# Nanobody substitutions against an IrrE N-terminal-like domain-containing protein

The target is an IrrE N-terminal-like domain-containing protein from Enterococcaceae.

Target sequence: MPSELTNAAIKKTAVLAREFLNICSDNGNLLLSLEKSGIHVLEKNVGGKADAYSAWSTKDVPVIVLGIKKSAVRRNFDLAHELGHLLLHAHVDFLMLENNERAQVEREADYFASCFLLPAQTVKKEFEGIKKISNPDSYIPLKLKYHVSIQALEMRAYKLGFLTPKQHSYFYRQISLNDYKLEEPLDREIALKRPGKIRSIFHMILNNHITDLQSIEEHFQVERSLLEEMFSIESEFFVPYEKQSNFTDFNNVLRPNFNA

Starting nanobody, numbered sequentially rather than by an antibody scheme: QLQLVESGGGLVQAGGSMRLSCAASRNVRILEMGWHRQAPGKQRELVAKIILITPYYADSVKGRFTISRDNTKNTVYLQMNSLKVEDTAVYYCAAKLFFGAVVYWGQGTQVTVSS

Modelled complex:
Amino acid sequence: MPSELTNAAIKKTAVLAREFLNICSDNGNLLLSLEKSGIHVLEKNVGGKADAYSAWSTKDVPVIVLGIKKSAVRRNFDLAHELGHLLLHAHVDFLMLENNERAQVEREADYFASCFLLPAQTVKKEFEGIKKISNPDSYIPLKLKYHVSIQALEMRAYKLGFLTPKQHSYFYRQISLNDYKLEEPLDREIALKRPGKIRSIFHMILNNHITDLQSIEEHFQVERSLLEEMFSIESEFFVPYEKQSNFTDFNNVLRPNFNA
Amino acid sequence: QLQLVESGGGLVQAGGSMRLSCAASRNVRILEMGWHRQAPGKQRELVAKIILITPYYADSVKGRFTISRDNTKNTVYLQMNSLKVEDTAVYYCAAKLFFGAVVYWGQGTQVTVSS
């Protein structure tokens, strides 16, 4: 039986997680930052109904699996939701949860995702500036700015006290009348970000001879296998570079940003 | 490179209490800190850990042990209450800087619970 987490603890975890991951205020670097932090992010097409999912592997390596038929803003929420599971529910056996326990765990991850994507100190002034707070279209500028759905923005505003229960009900009636529940304005126009960018950076540096594999290992003071694990790179990736010349007298060793 | 310095072990009677401390040698951000233990002839096992501020406990210590962390000092604490002879082990501090599998280990501190 997992212990119930307080909203204060979940909110504090979300604030610390944003700082740890160095997330830009517009959430634009979310996927890249998760990958840079050592989370394996994969995509899987399982008939269009698959939700995102996460787990710690038997080797204690975190994995997030994303659906490919999601809008960019839905993907950001799924990433934050699954990060919430990784941080809050690391030892919960989801297969053994009863319905009420699963509902509790999902509410905690949802609240984490909301606080993580939309920190109160970032968005309160934005919500104060909305004139028609219960109109879904009033949130379109914030959707573009923060890469979060209209519905998630309104839920955050409601939880922060910017809407009465009546205004909140009116909002969701308008969502239904405009058929926004499944697809919101600009869902198709916001570009979907795909996993794999850290691998591309190493590929570019090595293929363009900016440095060699030995210099990278010496800079990080780790063996290749650890680089592969830290940055979620397949073991075959570095093989082509193993036999490059070891003579390289670079006085300026590259210093990739380890934590940003 | 990262060094973990443990303190606080020793001998205690069953039913007693003990507090372990572990400080990281560098001022770096650390995702997870925790404690493992290894009894003679047994494999090392997780006792407790904190991911950011969220604690997790092995079933054998729930309700008796409390883990806490001071992020400003990169220090983790293990308060052990209602100690049992079965808790006798070498306790190792562990830290992970990232979500990956790299774990930094302390040298270990002996905890002995006598009946």

All structures and binding outcomes here are computed predictions, not laboratory measurements.

## Step 1: Arg29Lys and Ile53Asn

In the binder's CDR1, Arg29 forms a salt bridge with target Glu19, hydrogen-bonds to its backbone and rests against Phe20. In CDR2, Ile53 touches target Lys12. The pair of substitutions is favored by the calculation and becomes the current lead.

Lys29 loses the salt bridge, keeps the other contacts and adds a hydrogen bond to target Asn22. Asn53 lies along target Lys12, Thr13 and Leu16. Elsewhere, binder Leu52 reaches target Phe20, and binder Glu32 no longer sits near the like charge of target Asp60. Broader contact and less repulsion may both help, but neither substitution can be credited alone.

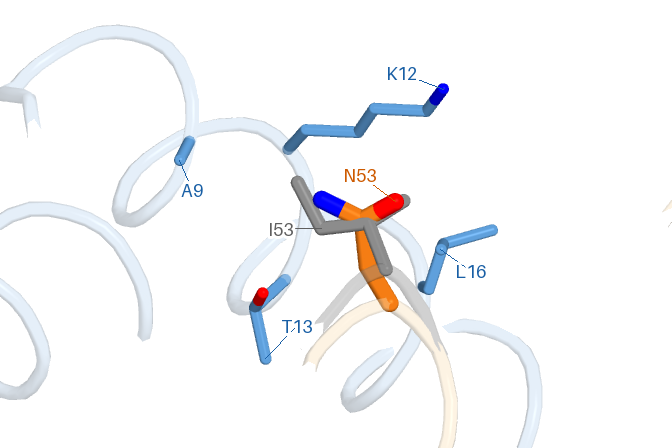
Ile53Asn, with the old side chain in gray, the new one in orange, and target Ala9, Lys12, Thr13 and Leu16 in blue. Throughout, dashed lines are the polar contacts of just the one model drawn; the discussion ignores those that don't recur across predictions.

## Step 2: Phe99His

Phe99 in CDR3 nestles among target Ser37, Gly38, Ile39, Trp56, Pro62 and Leu87, sharing a backbone hydrogen bond with Ser37. The calculation disfavors histidine, so phenylalanine stays.

His99 only grazes Ser37. Its smaller, more polar ring probably suits this largely hydrophobic pocket poorly.

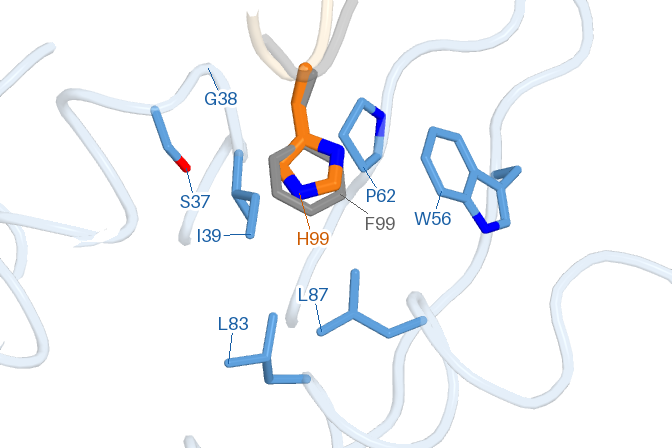
Phe99His with target Ser37, Ile39, Trp56, Pro62 and Leu87.

## Step 3: Phe98Asn

The neighboring CDR3 residue, Phe98, leans on target Met230. Asparagine is favored and enters the current lead.

Asn98 contacts target Ser37 instead. A smaller, polar residue may let the loop settle more comfortably at the rim of the pocket that holds Phe99.

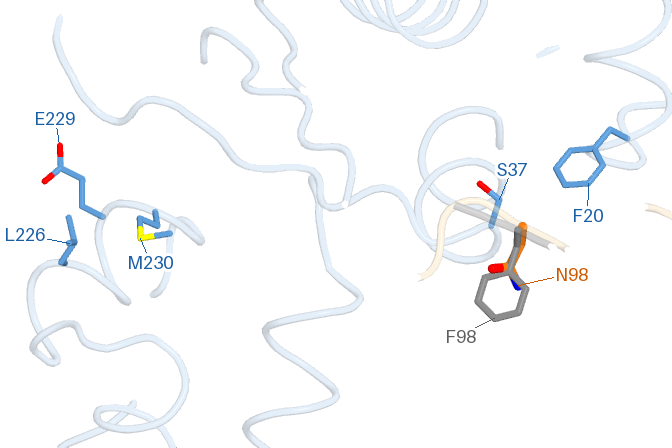
Phe98Asn with target Phe20, Ser37 and Met230.

## Step 4: Asn53Glu

Binder Asn53 sits against Lys12 and Leu16 on a target helix. This substitution is disfavored by the calculation and is dropped.

Glu53 keeps both contacts and adds a salt bridge to Lys12. However, binder Glu32 again approaches target Asp60, and binder Leu52 loses target Phe20. These shifts, or the cost of stripping water from a carboxylate, may outweigh the new charge pair.

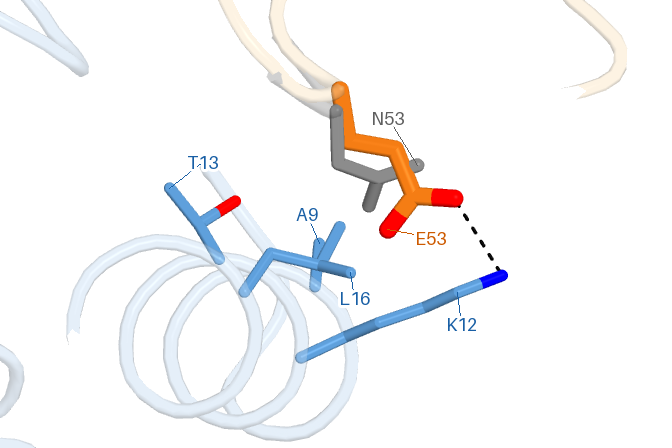
Asn53Glu with target Ala9, Lys12, Thr13 and Leu16.

## Step 5: Thr54Ile

Thr54 in CDR2 touches target Leu88. The calculation favors isoleucine, and the variant becomes the current lead.

Ile54 still meets Leu88, plausibly a better partner for a wholly nonpolar side chain. Binder Asn53 gains hydrogen bonds to target Thr13 and the Ala9 backbone, and binder Tyr56 gains one to the target Leu87 backbone. This suggests a better-seated loop, although binder Leu52 loses contact with target Phe20.

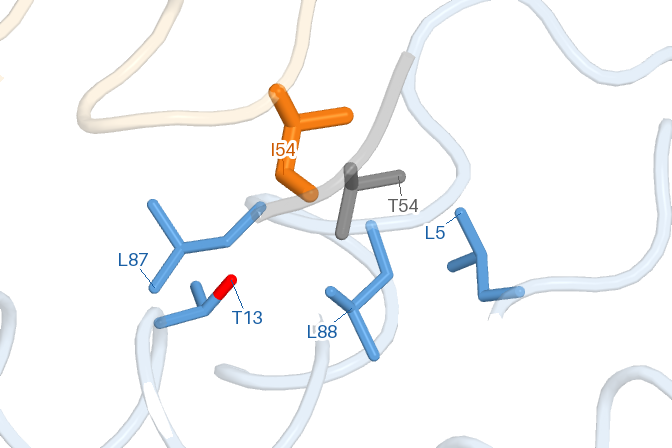
Thr54Ile with target Leu5, Thr13, Leu87 and Leu88.

## Step 6: Phe99Glu and Val102Tyr

Binder Phe99 fills its pocket, here also touching target Leu83, while Val102 in CDR3 has no steady target contact. Together the substitutions are strongly disfavored, and neither is kept.

Glu99 merely brushes target Ser37, Tyr102 finds no lasting partner, and binder Tyr56 no longer rests on target Ala90. Offering a charge to a hydrophobic pocket is the likely problem, consistent with step 2, though Tyr102 may contribute.

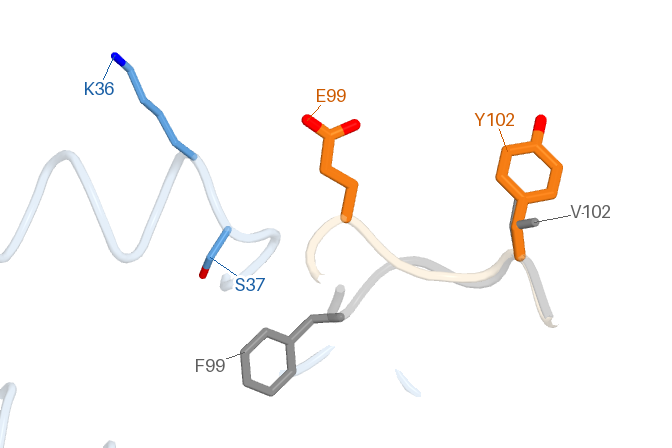
Phe99Glu and Val102Tyr with target Lys36 and Ser37, the old binder laid onto the new pose.

## Step 7: Val103Asp

Val103 in CDR3 makes no consistent contact with the target. The calculation is essentially indifferent to aspartate, and the current lead stands.

Asp103 also lacks a steady partner, which may explain the tolerance. Binder Ile54 gains contact with target Thr13, and binder Asn98 with target Phe20 and the Ser37 backbone, without evident benefit.

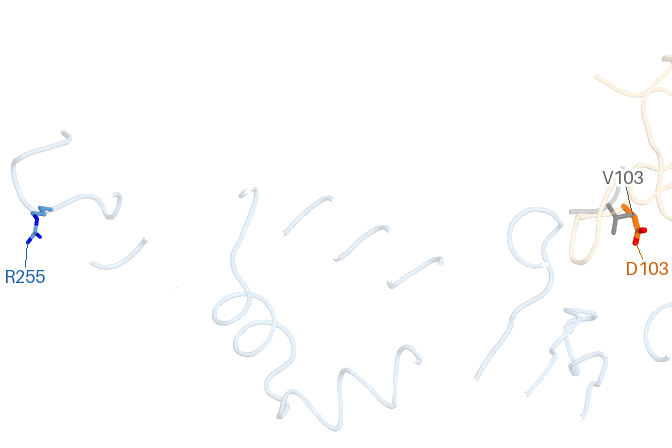
Val103Asp with target Arg255.

## Step 8: Leu97Ile and Phe99Thr

In CDR3, Leu97 skims target Phe20 and Phe99 occupies the hydrophobic pocket. The calculation disfavors this pair by a wide margin, so both original residues remain.

Ile97 touches Phe20 just as lightly. Thr99 hydrogen-bonds to the backbones of target Ser37 and Gly38 and retains Pro62, but loses Ile39, Trp56, Leu83 and Leu87. Binder Asn98 also parts from Ser37. The hydrogen bonds probably cannot replace a buried ring, although the effect of Ile97 is not isolated.

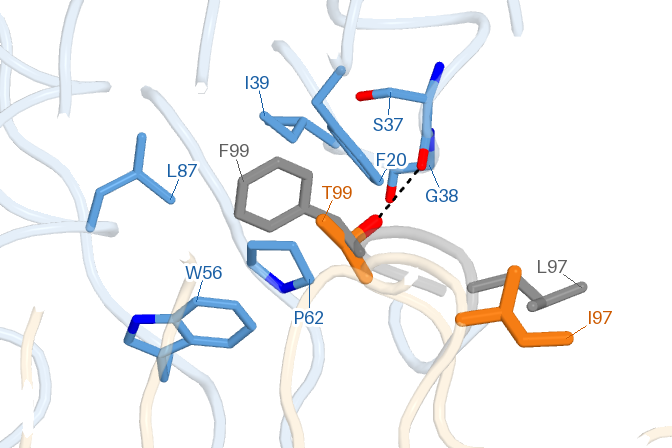
Phe99Thr and Leu97Ile with target Phe20, Ser37, Gly38, Trp56 and Pro62.

## Step 9: Ala101Pro

Ala101 in CDR3 makes glancing contact with target Val61. Proline is neither favored nor disfavored and is not carried forward.

Pro101 has no steady target contact. The position appears peripheral, and the loop seems to tolerate a more restricted backbone.

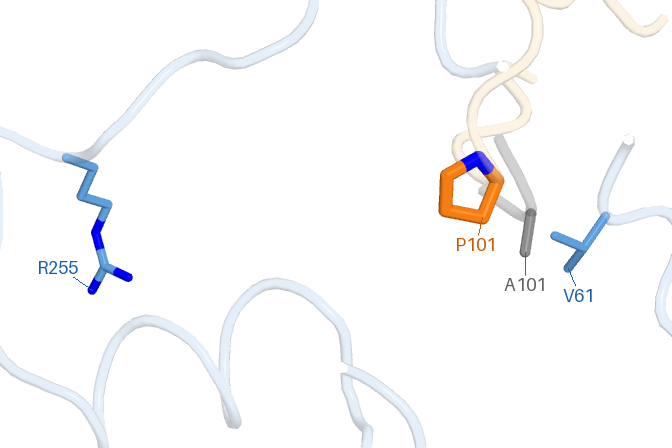
Ala101Pro with target Val61 and Arg255.

## Step 10: Lys49Arg

Lys49 in CDR2 lies against target His91 and hydrogen-bonds to it. The calculation has no clear preference between the two residues, so lysine stays.

Arg49 preserves both interactions and adds a salt bridge to target Asp60. Meanwhile, binder Tyr56 loses hydrogen bonds to the backbones of target Leu87, Leu88 and Ala90. Gain and loss may roughly cancel.

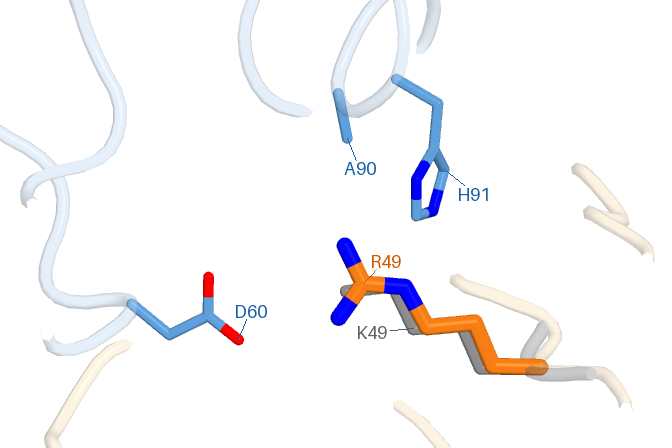
Lys49Arg with target Asp60, Ala90 and His91.

## Step 11: Leu52Tyr

Leu52 in CDR2 fits against the target's helical residues Leu16, Ala17 and Leu87. Tyrosine is heavily disfavored, leaving the current lead unchanged.

Tyr52 keeps these partners and adds target Phe20, while binder Ile54 reaches target Thr13. The contacts alone do not explain the result. The rigid ring may crowd the site, or its hydroxyl may be poorly accommodated among nonpolar groups.

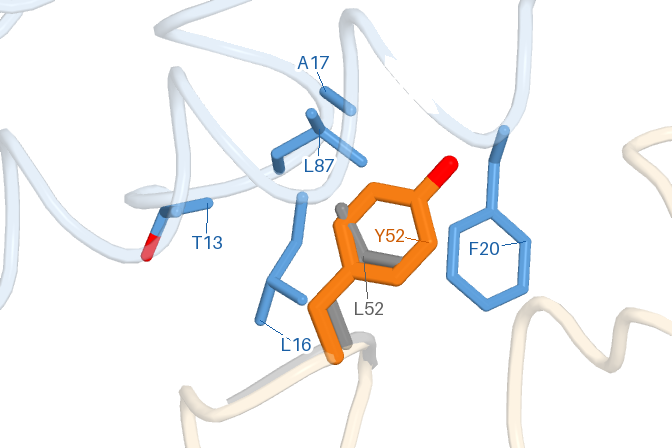
Leu52Tyr with target Leu16, Ala17, Phe20 and Leu87.

## Step 12: Leu52Glu and Lys96Thr

Binder Leu52 covers that same nonpolar patch, and Lys96 in CDR3 hydrogen-bonds to the backbone of target Asp60. The calculation strongly disfavors the combination, which is set aside.

The variant cannot be placed reliably on the target, so its contacts are unknown. A charge on the nonpolar patch, a side chain too short to reach Asp60, or both could be responsible.

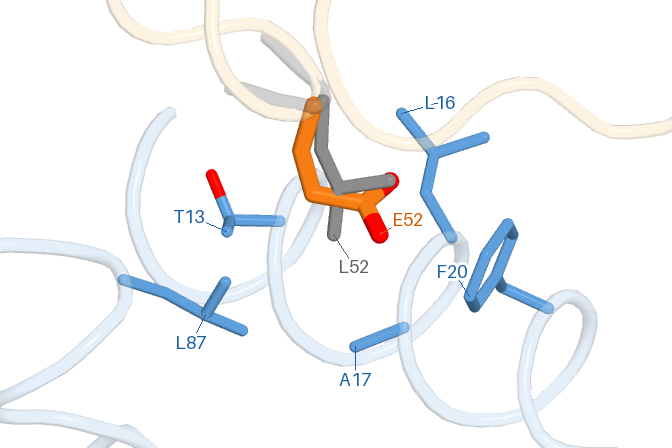
Leu52Glu with target Leu16, Ala17, Phe20 and Leu87.

## Step 13: Lys29Asp

Binder Lys29 rests on target Phe20 and hydrogen-bonds to Asn22 and the Glu19 backbone. Reversing its charge is sharply disfavored by the calculation, and lysine is retained.

Asp29 loses those contacts and forms a salt bridge with target Lys12 in a shifted pose. Binder Lys49 also loses its hydrogen bond to target His91. Unlike lysine or arginine, aspartate is short, lacks a side-chain hydrogen-bond donor and is probably repelled by Glu19.

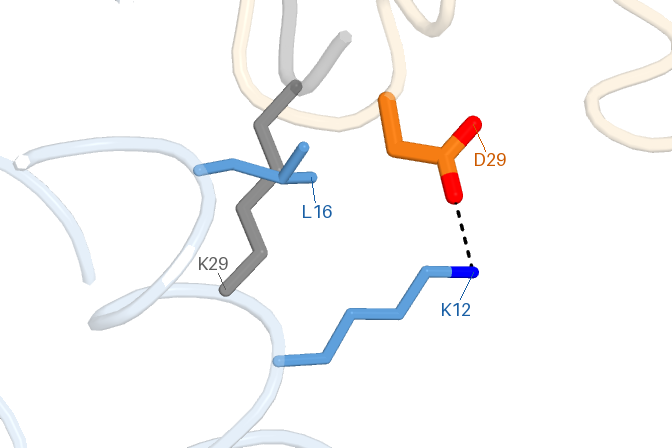
Lys29Asp with target Lys12 and Leu16, the old binder laid onto the new pose.

## Step 14: Lys49Leu

Leucine replaces binder Lys49, which touches and hydrogen-bonds to target His91. The calculation rates the change about neutral, and it is not adopted.

Leu49 makes no sustained target contact. Binder Ile54 gains target Thr13, while binder Phe99 loses target Trp56. The link from position 49 to His91 appears dispensable.

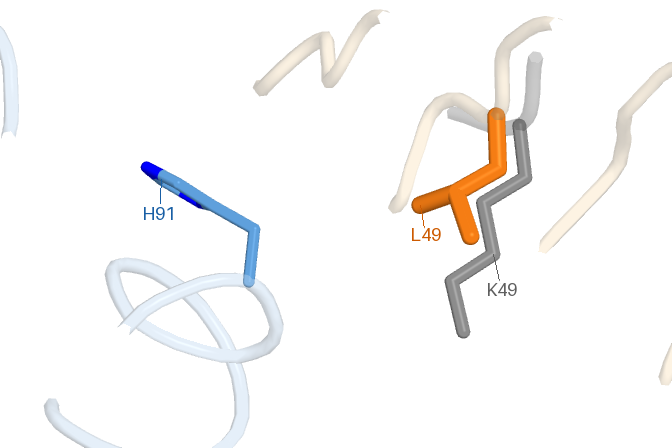
Lys49Leu with target His91.

## The resulting design

The best design overall comes from step 5 and carries Arg29Lys, Ile53Asn, Thr54Ile and Phe98Asn. The calculation strongly favors it over the start and predicts its interface with confidence.

Final sequence: QLQLVESGGGLVQAGGSMRLSCAASRNVKILEMGWHRQAPGKQRELVAKIILNIPYYADSVKGRFTISRDNTKNTVYLQMNSLKVEDTAVYYCAAKLNFGAVVYWGQGTQVTVSS

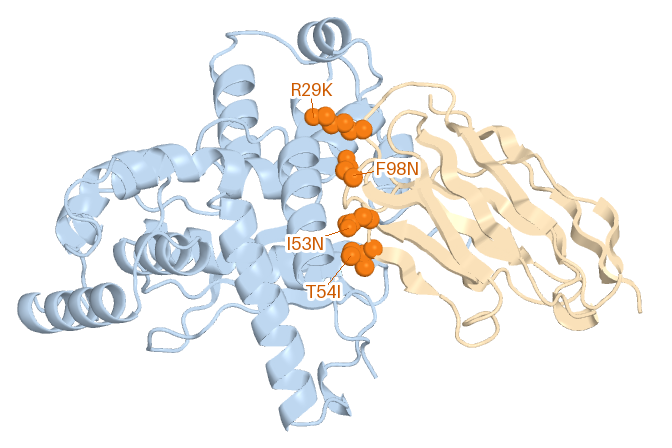
The whole final complex, with the target in pale blue, the binder in pale orange and the side chains that differ from the start as orange spheres.

## What this target wants from a binder

The predictions favor two hydrophobic anchors. Binder Phe99 fills the pocket lined by target Ile39, Trp56, Pro62, Leu83 and Leu87, and binder Leu52 meets target Leu16, Ala17 and Leu87.

Around them, the preferred binder has nonpolar Ile54 against target Leu88 and small, neutral asparagines at 53 and 98. It also has a long, positive side chain at 29, reaching target Glu19, Phe20 and Asn22. Binder Tyr56 and Lys96 hydrogen-bond to the target backbone, although neither is varied alone. Positions 49, 101 and 103 tolerate the substitutions tried.

The predictions argue against smaller polar or charged residues at 99, tyrosine and possibly glutamate at 52, and acidic residues at 29 or 53. An added salt bridge does not by itself improve predicted binding, especially when neighboring contacts are lost.